# Editing a minibinder against a Bacillaceae nitroreductase domain protein

A lysine flanked by two prolines sits in a loop near the C-terminus of the target, a nitroreductase domain-containing protein from Bacillaceae. The surrounding site includes several more basic residues and two glutamates.

Target sequence: MSASIRDVIRERRTIRTFNNDPIEKEAIIQLLDDASWAPNHKLRQPWRLVMFYGKGNESLSEQMKNLSKQVSDEGAAKKIGKMAEKFSQSQANIIITVPKDENEMKQEEDFSAVSAFIQNFLLLAWEQEIGVLWKTGKLIHQPGFRKIAGIKEDEAIVGVLMLGKFDDVPAPKPREAIIEKLRLIEA

Starting minibinder, 94 residues: GLEEYLEELKEILLKDMYELDEIVQALLKNKTPEIIKALREILEKMEEKLKEYEKVFKEIHGGTEEDVYSDDYPDIAAVKNYFEYGQRLLKKAQ

All structures and outcomes here are computed rather than measured, with each effect judged by comparing predicted interfaces. Every round edits the incumbent, the best design so far.

At the start, binder helix 1 lies against target Pro172 and Pro174, while helix 3 runs along the target from Lys173 to Glu180. The binder loop before helix 3 reaches target Arg16 and Lys173.

## Round 1: L28F

Binder Leu28, in helix 1, only grazes target Ala177. With phenylalanine there, predicted binding is essentially unchanged, and the incumbent stays. The ring rests against target Ala177 and Glu180, and binder Met17 gains contact with target Lys173, but this extra packing seems to be worth little.

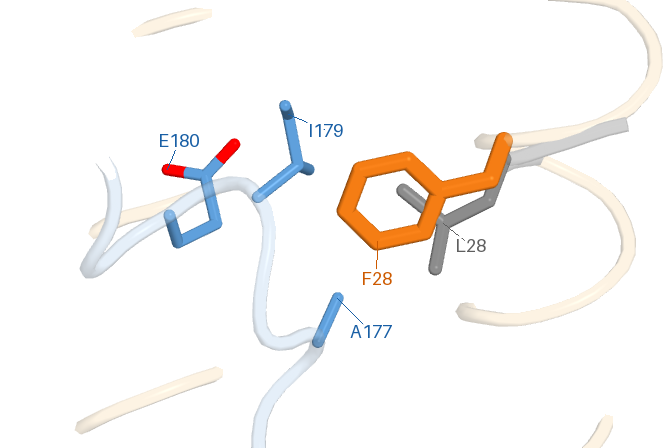
L28F near target Ala177, Ile179 and Glu180, with the old side chain gray, the new one orange and target residues blue. These views use one predicted model apiece and draw its polar contacts as dashes; a bond that most other predictions lack is treated as absent in the text.

## Round 2: E11K and D21E

In binder helix 1, Glu11 has no lasting target contact and Asp21 lies against target Pro174. The pair leaves computed binding about level and is not kept. Lys11 finds no partner, Glu21 preserves the proline contact, and binder Leu89 loses target Glu180. A longer acid appears tolerable at position 21.

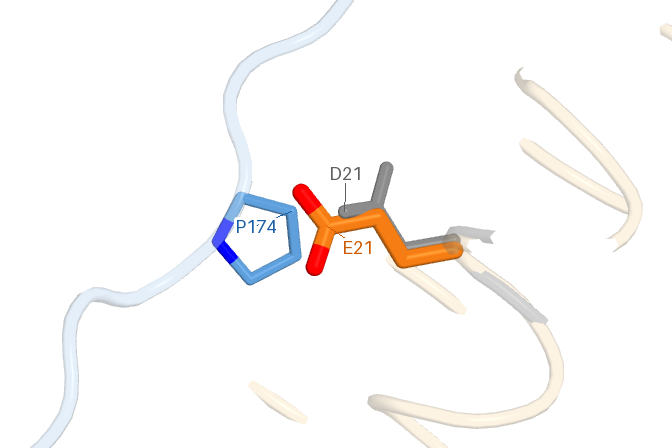
D21E beside target Pro174.

## Round 3: D21I and K92I

Isoleucines replace binder Asp21, which touches target Pro174, and Lys92 of helix 3, which forms a salt bridge with target Glu180. Predicted binding is reduced, so both edits are dropped. The binder can no longer be placed reliably. Losing the bridge or putting a branched hydrophobe in place of an acid could each be responsible.

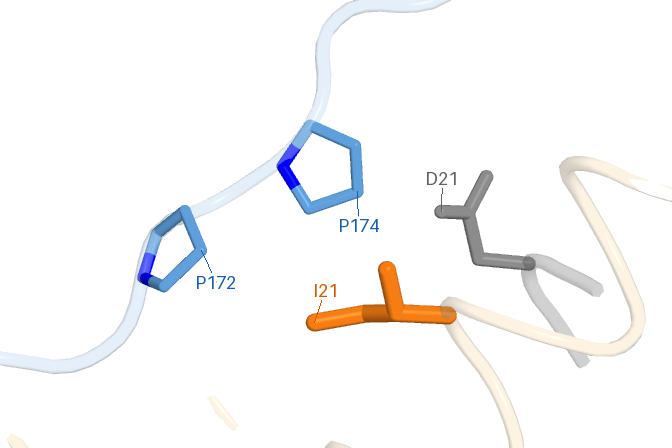
D21I with target Pro172 and Pro174.

## Round 4: Y69I

Tyr69, in the binder loop, makes no consistent contact with the target. Computed binding goes up with isoleucine, and this variant becomes the incumbent. Ile69 has no regular partner either, but the binder shifts and its Met17 now meets target Lys173. The effect may be indirect, since the contacts at position 69 do not explain it.

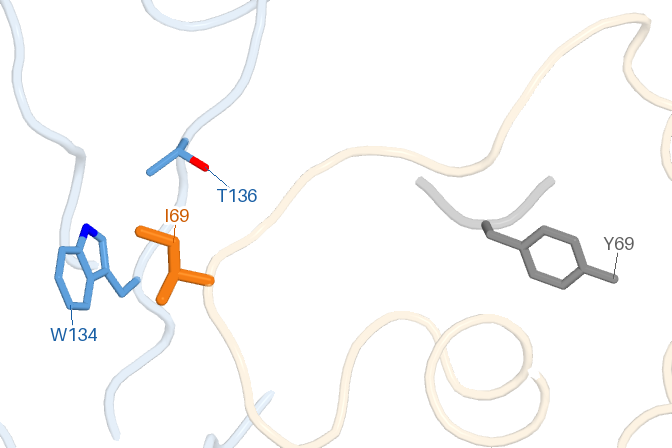
Y69I near target Trp134 and Thr136, with the old binder laid onto the new pose.

## Round 5: D67L and V68W

Neither Asp67 nor Val68 of the binder loop holds a persistent target contact. Computed binding goes down with the pair, and the incumbent stands. Leu67 and Trp68 gain no contacts, leaving the cause unclear. Added bulk and a lost negative charge may suit this basic region poorly.

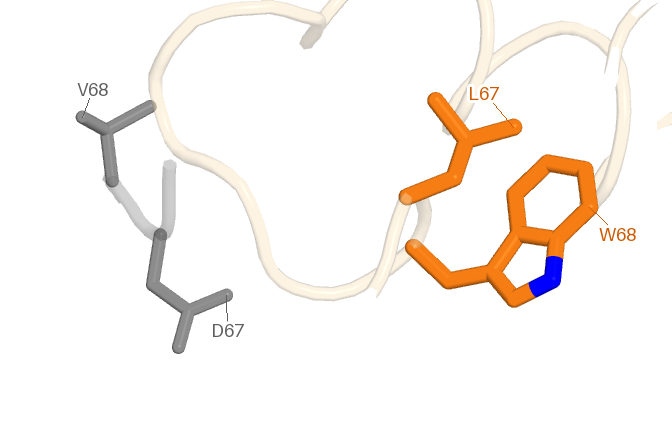
V68W and D67L, with the old binder laid onto the new pose and no target residue near enough to draw.

## Round 6: D75E and N81G

Binder loop residue Asp75 lies against target Lys173 and pairs with its charge, while Asn81 in helix 3 has no stable partner. Predicted binding is sharply reduced, and the edits are discarded. No dependable pose emerges. Glycine may loosen the helix, or the longer acid may fit badly; this round cannot separate the two.

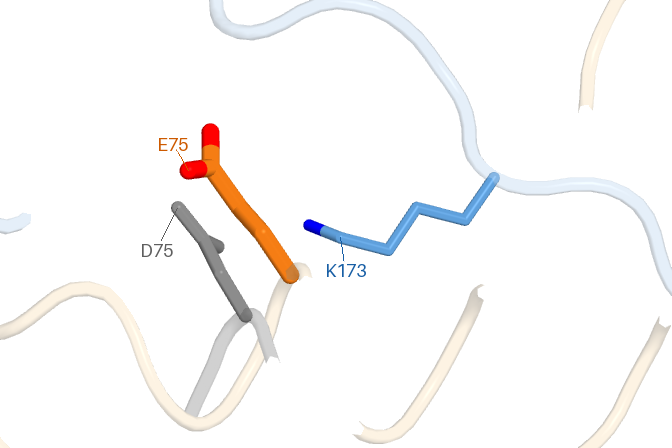
D75E beside target Lys173.

## Round 7: R88Y and L89M

On binder helix 3, Arg88 forms a salt bridge with target Glu176, and Leu89 touches target Glu180. Replacing both lowers computed binding, so neither edit carries forward. Both new residues contact Glu180, and Tyr88 hydrogen-bonds to it, but this probably does not repay the lost charge pair.

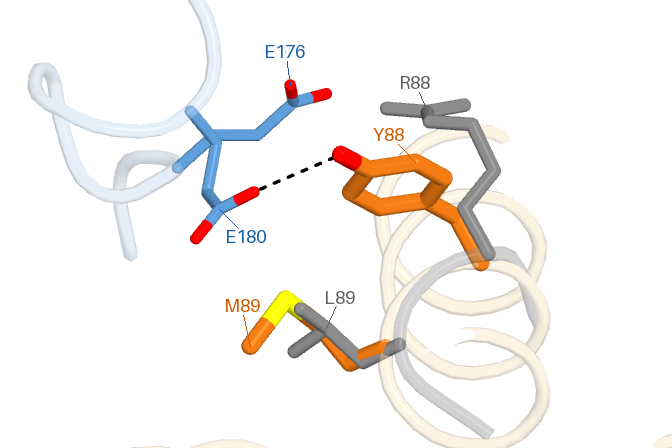
R88Y and L89M with target Glu176 and Glu180.

## Round 8: R88K

This edit keeps the positive charge of binder Arg88, the partner of target Glu176. Computed binding goes down steeply, and arginine stays. Lys88 holds no lasting contact, and the pose moves. Together with round 7, this suggests that the bridge matters and depends on arginine's reach and broad guanidinium group.

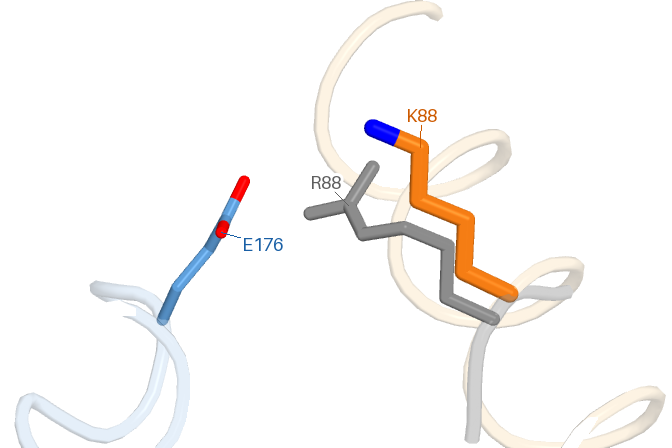
R88K beside target Glu176.

## Round 9: M17E and D71E

Binder Met17, in helix 1, rests on target Lys173 and Pro174, while loop residue Asp71 has no regular partner. Predicted binding is about unchanged, leaving the incumbent in place. Glu17 keeps that packing and bridges to Lys173, and Glu71 bridges to target Lys135. However, the pose shifts: binder Tyr18 loses its hydrogen bond to the target Pro172 backbone, binder Asp75 its bridge to Lys173, and binder Ala78 its packing there. Gains and losses plausibly cancel.

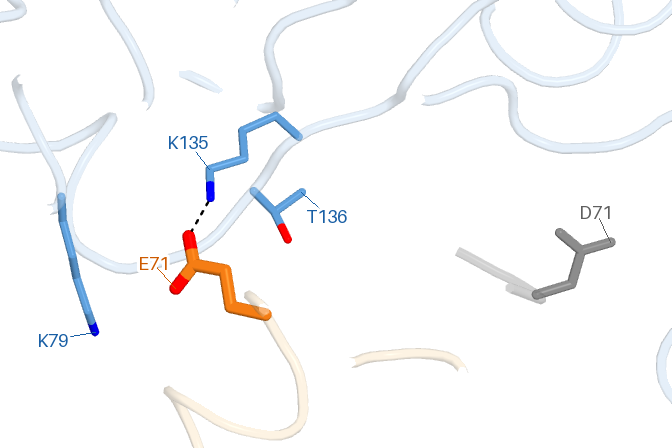
D71E near target Lys79, Lys135 and Thr136, with the old binder laid onto the new pose.

## Round 10: D75F and Y85Q

Binder Asp75 pairs with target Lys173. Tyr85, in binder helix 3, lies across target Glu176 and Glu180 and hydrogen-bonds to the Ala177 backbone. Editing both greatly reduces predicted binding, and the variant is set aside. Its placement is uncertain. Losing either the acid or the aromatic ring and its hydroxyl could explain the drop.

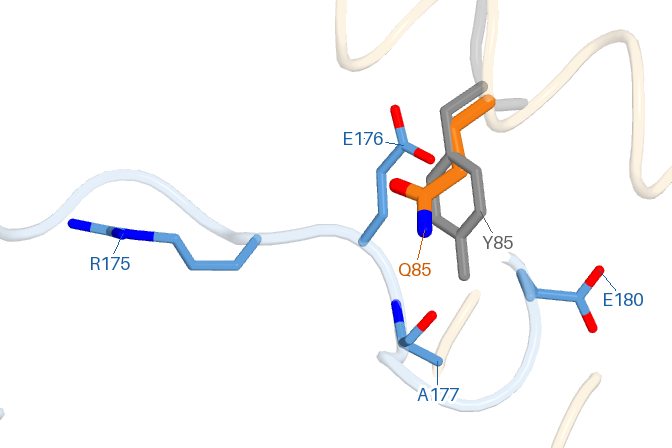
Y85Q with target Arg175, Glu176, Ala177 and Glu180, the variant laid onto the earlier design's pose.

## Round 11: L14D and V68A

Leu14 of binder helix 1 just brushes target Lys173, and loop residue Val68 has no consistent contact. Predicted binding is improved, and both edits join the incumbent. Asp14 forms a salt bridge with Lys173 as binder Asp75 loses its own, and Ala68 settles against target Lys135. Binder Glu66 now pairs with target Arg16, and binder Asp67 makes a backbone hydrogen bond to Lys135, although binder Lys10 brings a like charge near Lys173. The new acid, a closer approach by the loop, or both may account for the gain.

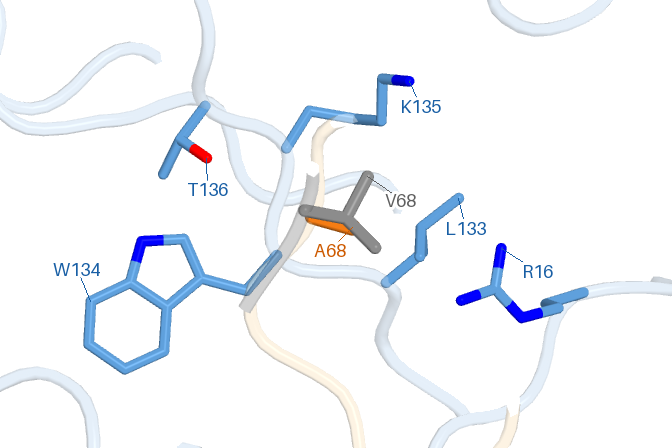
V68A among target Arg16, Leu133, Trp134, Lys135 and Thr136.

## Round 12: Y73H and K92R

Binder loop residue Tyr73 lightly touches target Arg16, and binder Lys92 bridges to target Glu180. Down goes computed binding, and the incumbent is retained. His73 and Arg92 keep those same contacts. Binder Tyr82 gains target Arg175, while binder Asp71 and Leu89 lose their packing against target Thr14 and Glu180, respectively. These losses may matter, but neither edit can be singled out.

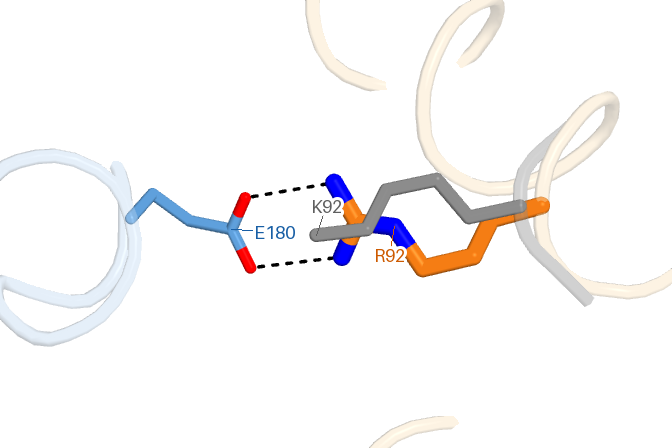
K92R beside target Glu180.

## Round 13: E65D and Y85H

Binder loop residue Glu65 pairs with target Lys79, and binder Tyr85 still engages target Glu176, Ala177 and Glu180. The result is a large reduction in predicted binding, so neither edit is kept. No trustworthy pose is found. Both replacements are shorter and may fall short of their partners.

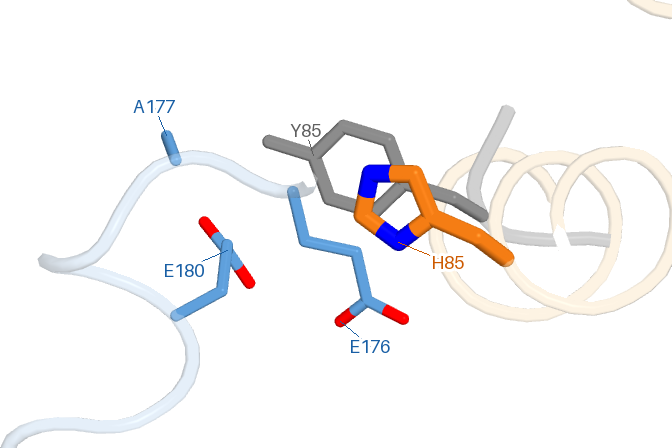
Y85H with target Glu176, Ala177 and Glu180.

## Round 14: S70L

Ser70 of the binder loop sits against target Thr14 and hydrogen-bonds to it and to Arg16. With leucine, computed binding goes far down, and serine is retained. Leu70 has no stable contact, the binder shifts, and the links from binder Glu66 to target Arg16 and binder Asp67 to target Lys135 disappear. A small hydroxyl side chain probably helps seat the loop.

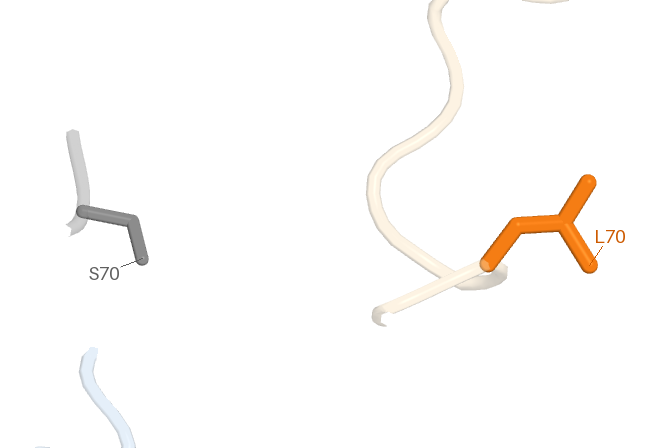
S70L, with the old binder laid onto the new pose and no target residue close enough to show.

## Round 15: F57W and A78D

Phe57, in binder helix 2, has no lasting target contact, and Ala78, in helix 3, touches target Lys173. The pair improves predicted binding and is carried forward. Asp78 forms a salt bridge with Lys173, while Trp57 stays unengaged. Binder Asp72 moves its bridge from Lys173 to target Arg16, and binder Asp71 trades packing against target Arg13 and Thr14 for a bridge to Arg175. The new charge pairs are a plausible cause, though a contribution from Trp57 cannot be excluded.

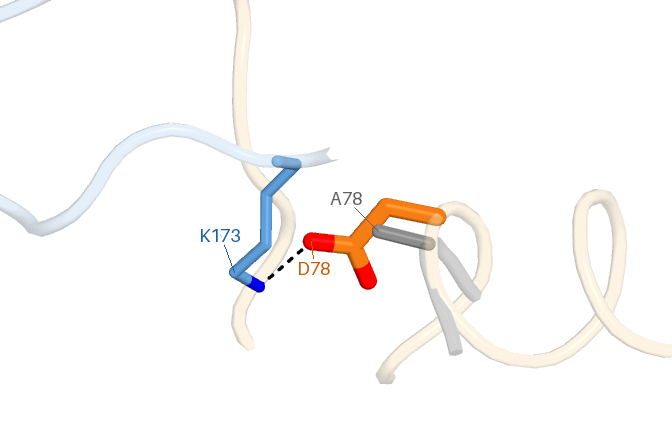
A78D beside target Lys173.

## The resulting design

The best design carries L14D, F57W, V68A, Y69I and A78D, and its predicted binding is greatly improved over the start.

Final sequence: GLEEYLEELKEILDKDMYELDEIVQALLKNKTPEIIKALREILEKMEEKLKEYEKVWKEIHGGTEEDAISDDYPDIADVKNYFEYGQRLLKKAQ

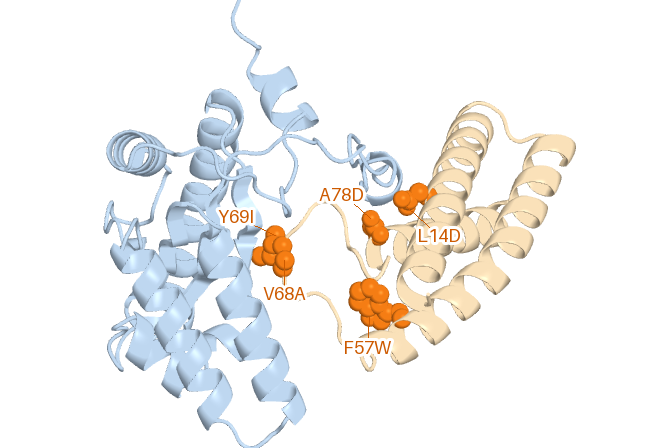
The whole final complex, with the target pale blue, the binder pale orange and side chains that differ from the start as orange spheres.

## What this target wants from a binder

Around target Lys173, the predictions favor aspartates at binder positions 14 and 78, although each arrived with a second edit. Beside them, binder Met17, Asp21 and Tyr82 cover target Pro174, and binder Tyr18 hydrogen-bonds to the Pro172 backbone.

In the binder loop, they favor small residues at 68 and 70, especially the serine that bonds to target Thr14 and Arg16. They also favor Ile69, which ends up pairing backbones with target Trp134. Binder acids at 66, 71 and 72 meet the target's arginines.

Facing target Glu176 and Glu180, the favored binder residues are Tyr85, Arg88, Leu89 and Lys92, of which only arginine is tested alone. The predictions argue against lysine at 88 and leucine at 70 and, less directly, against replacing Tyr85 or adding hydrophobic bulk at 67 and 68. New salt bridges need not raise predicted binding when existing contacts are lost along the way.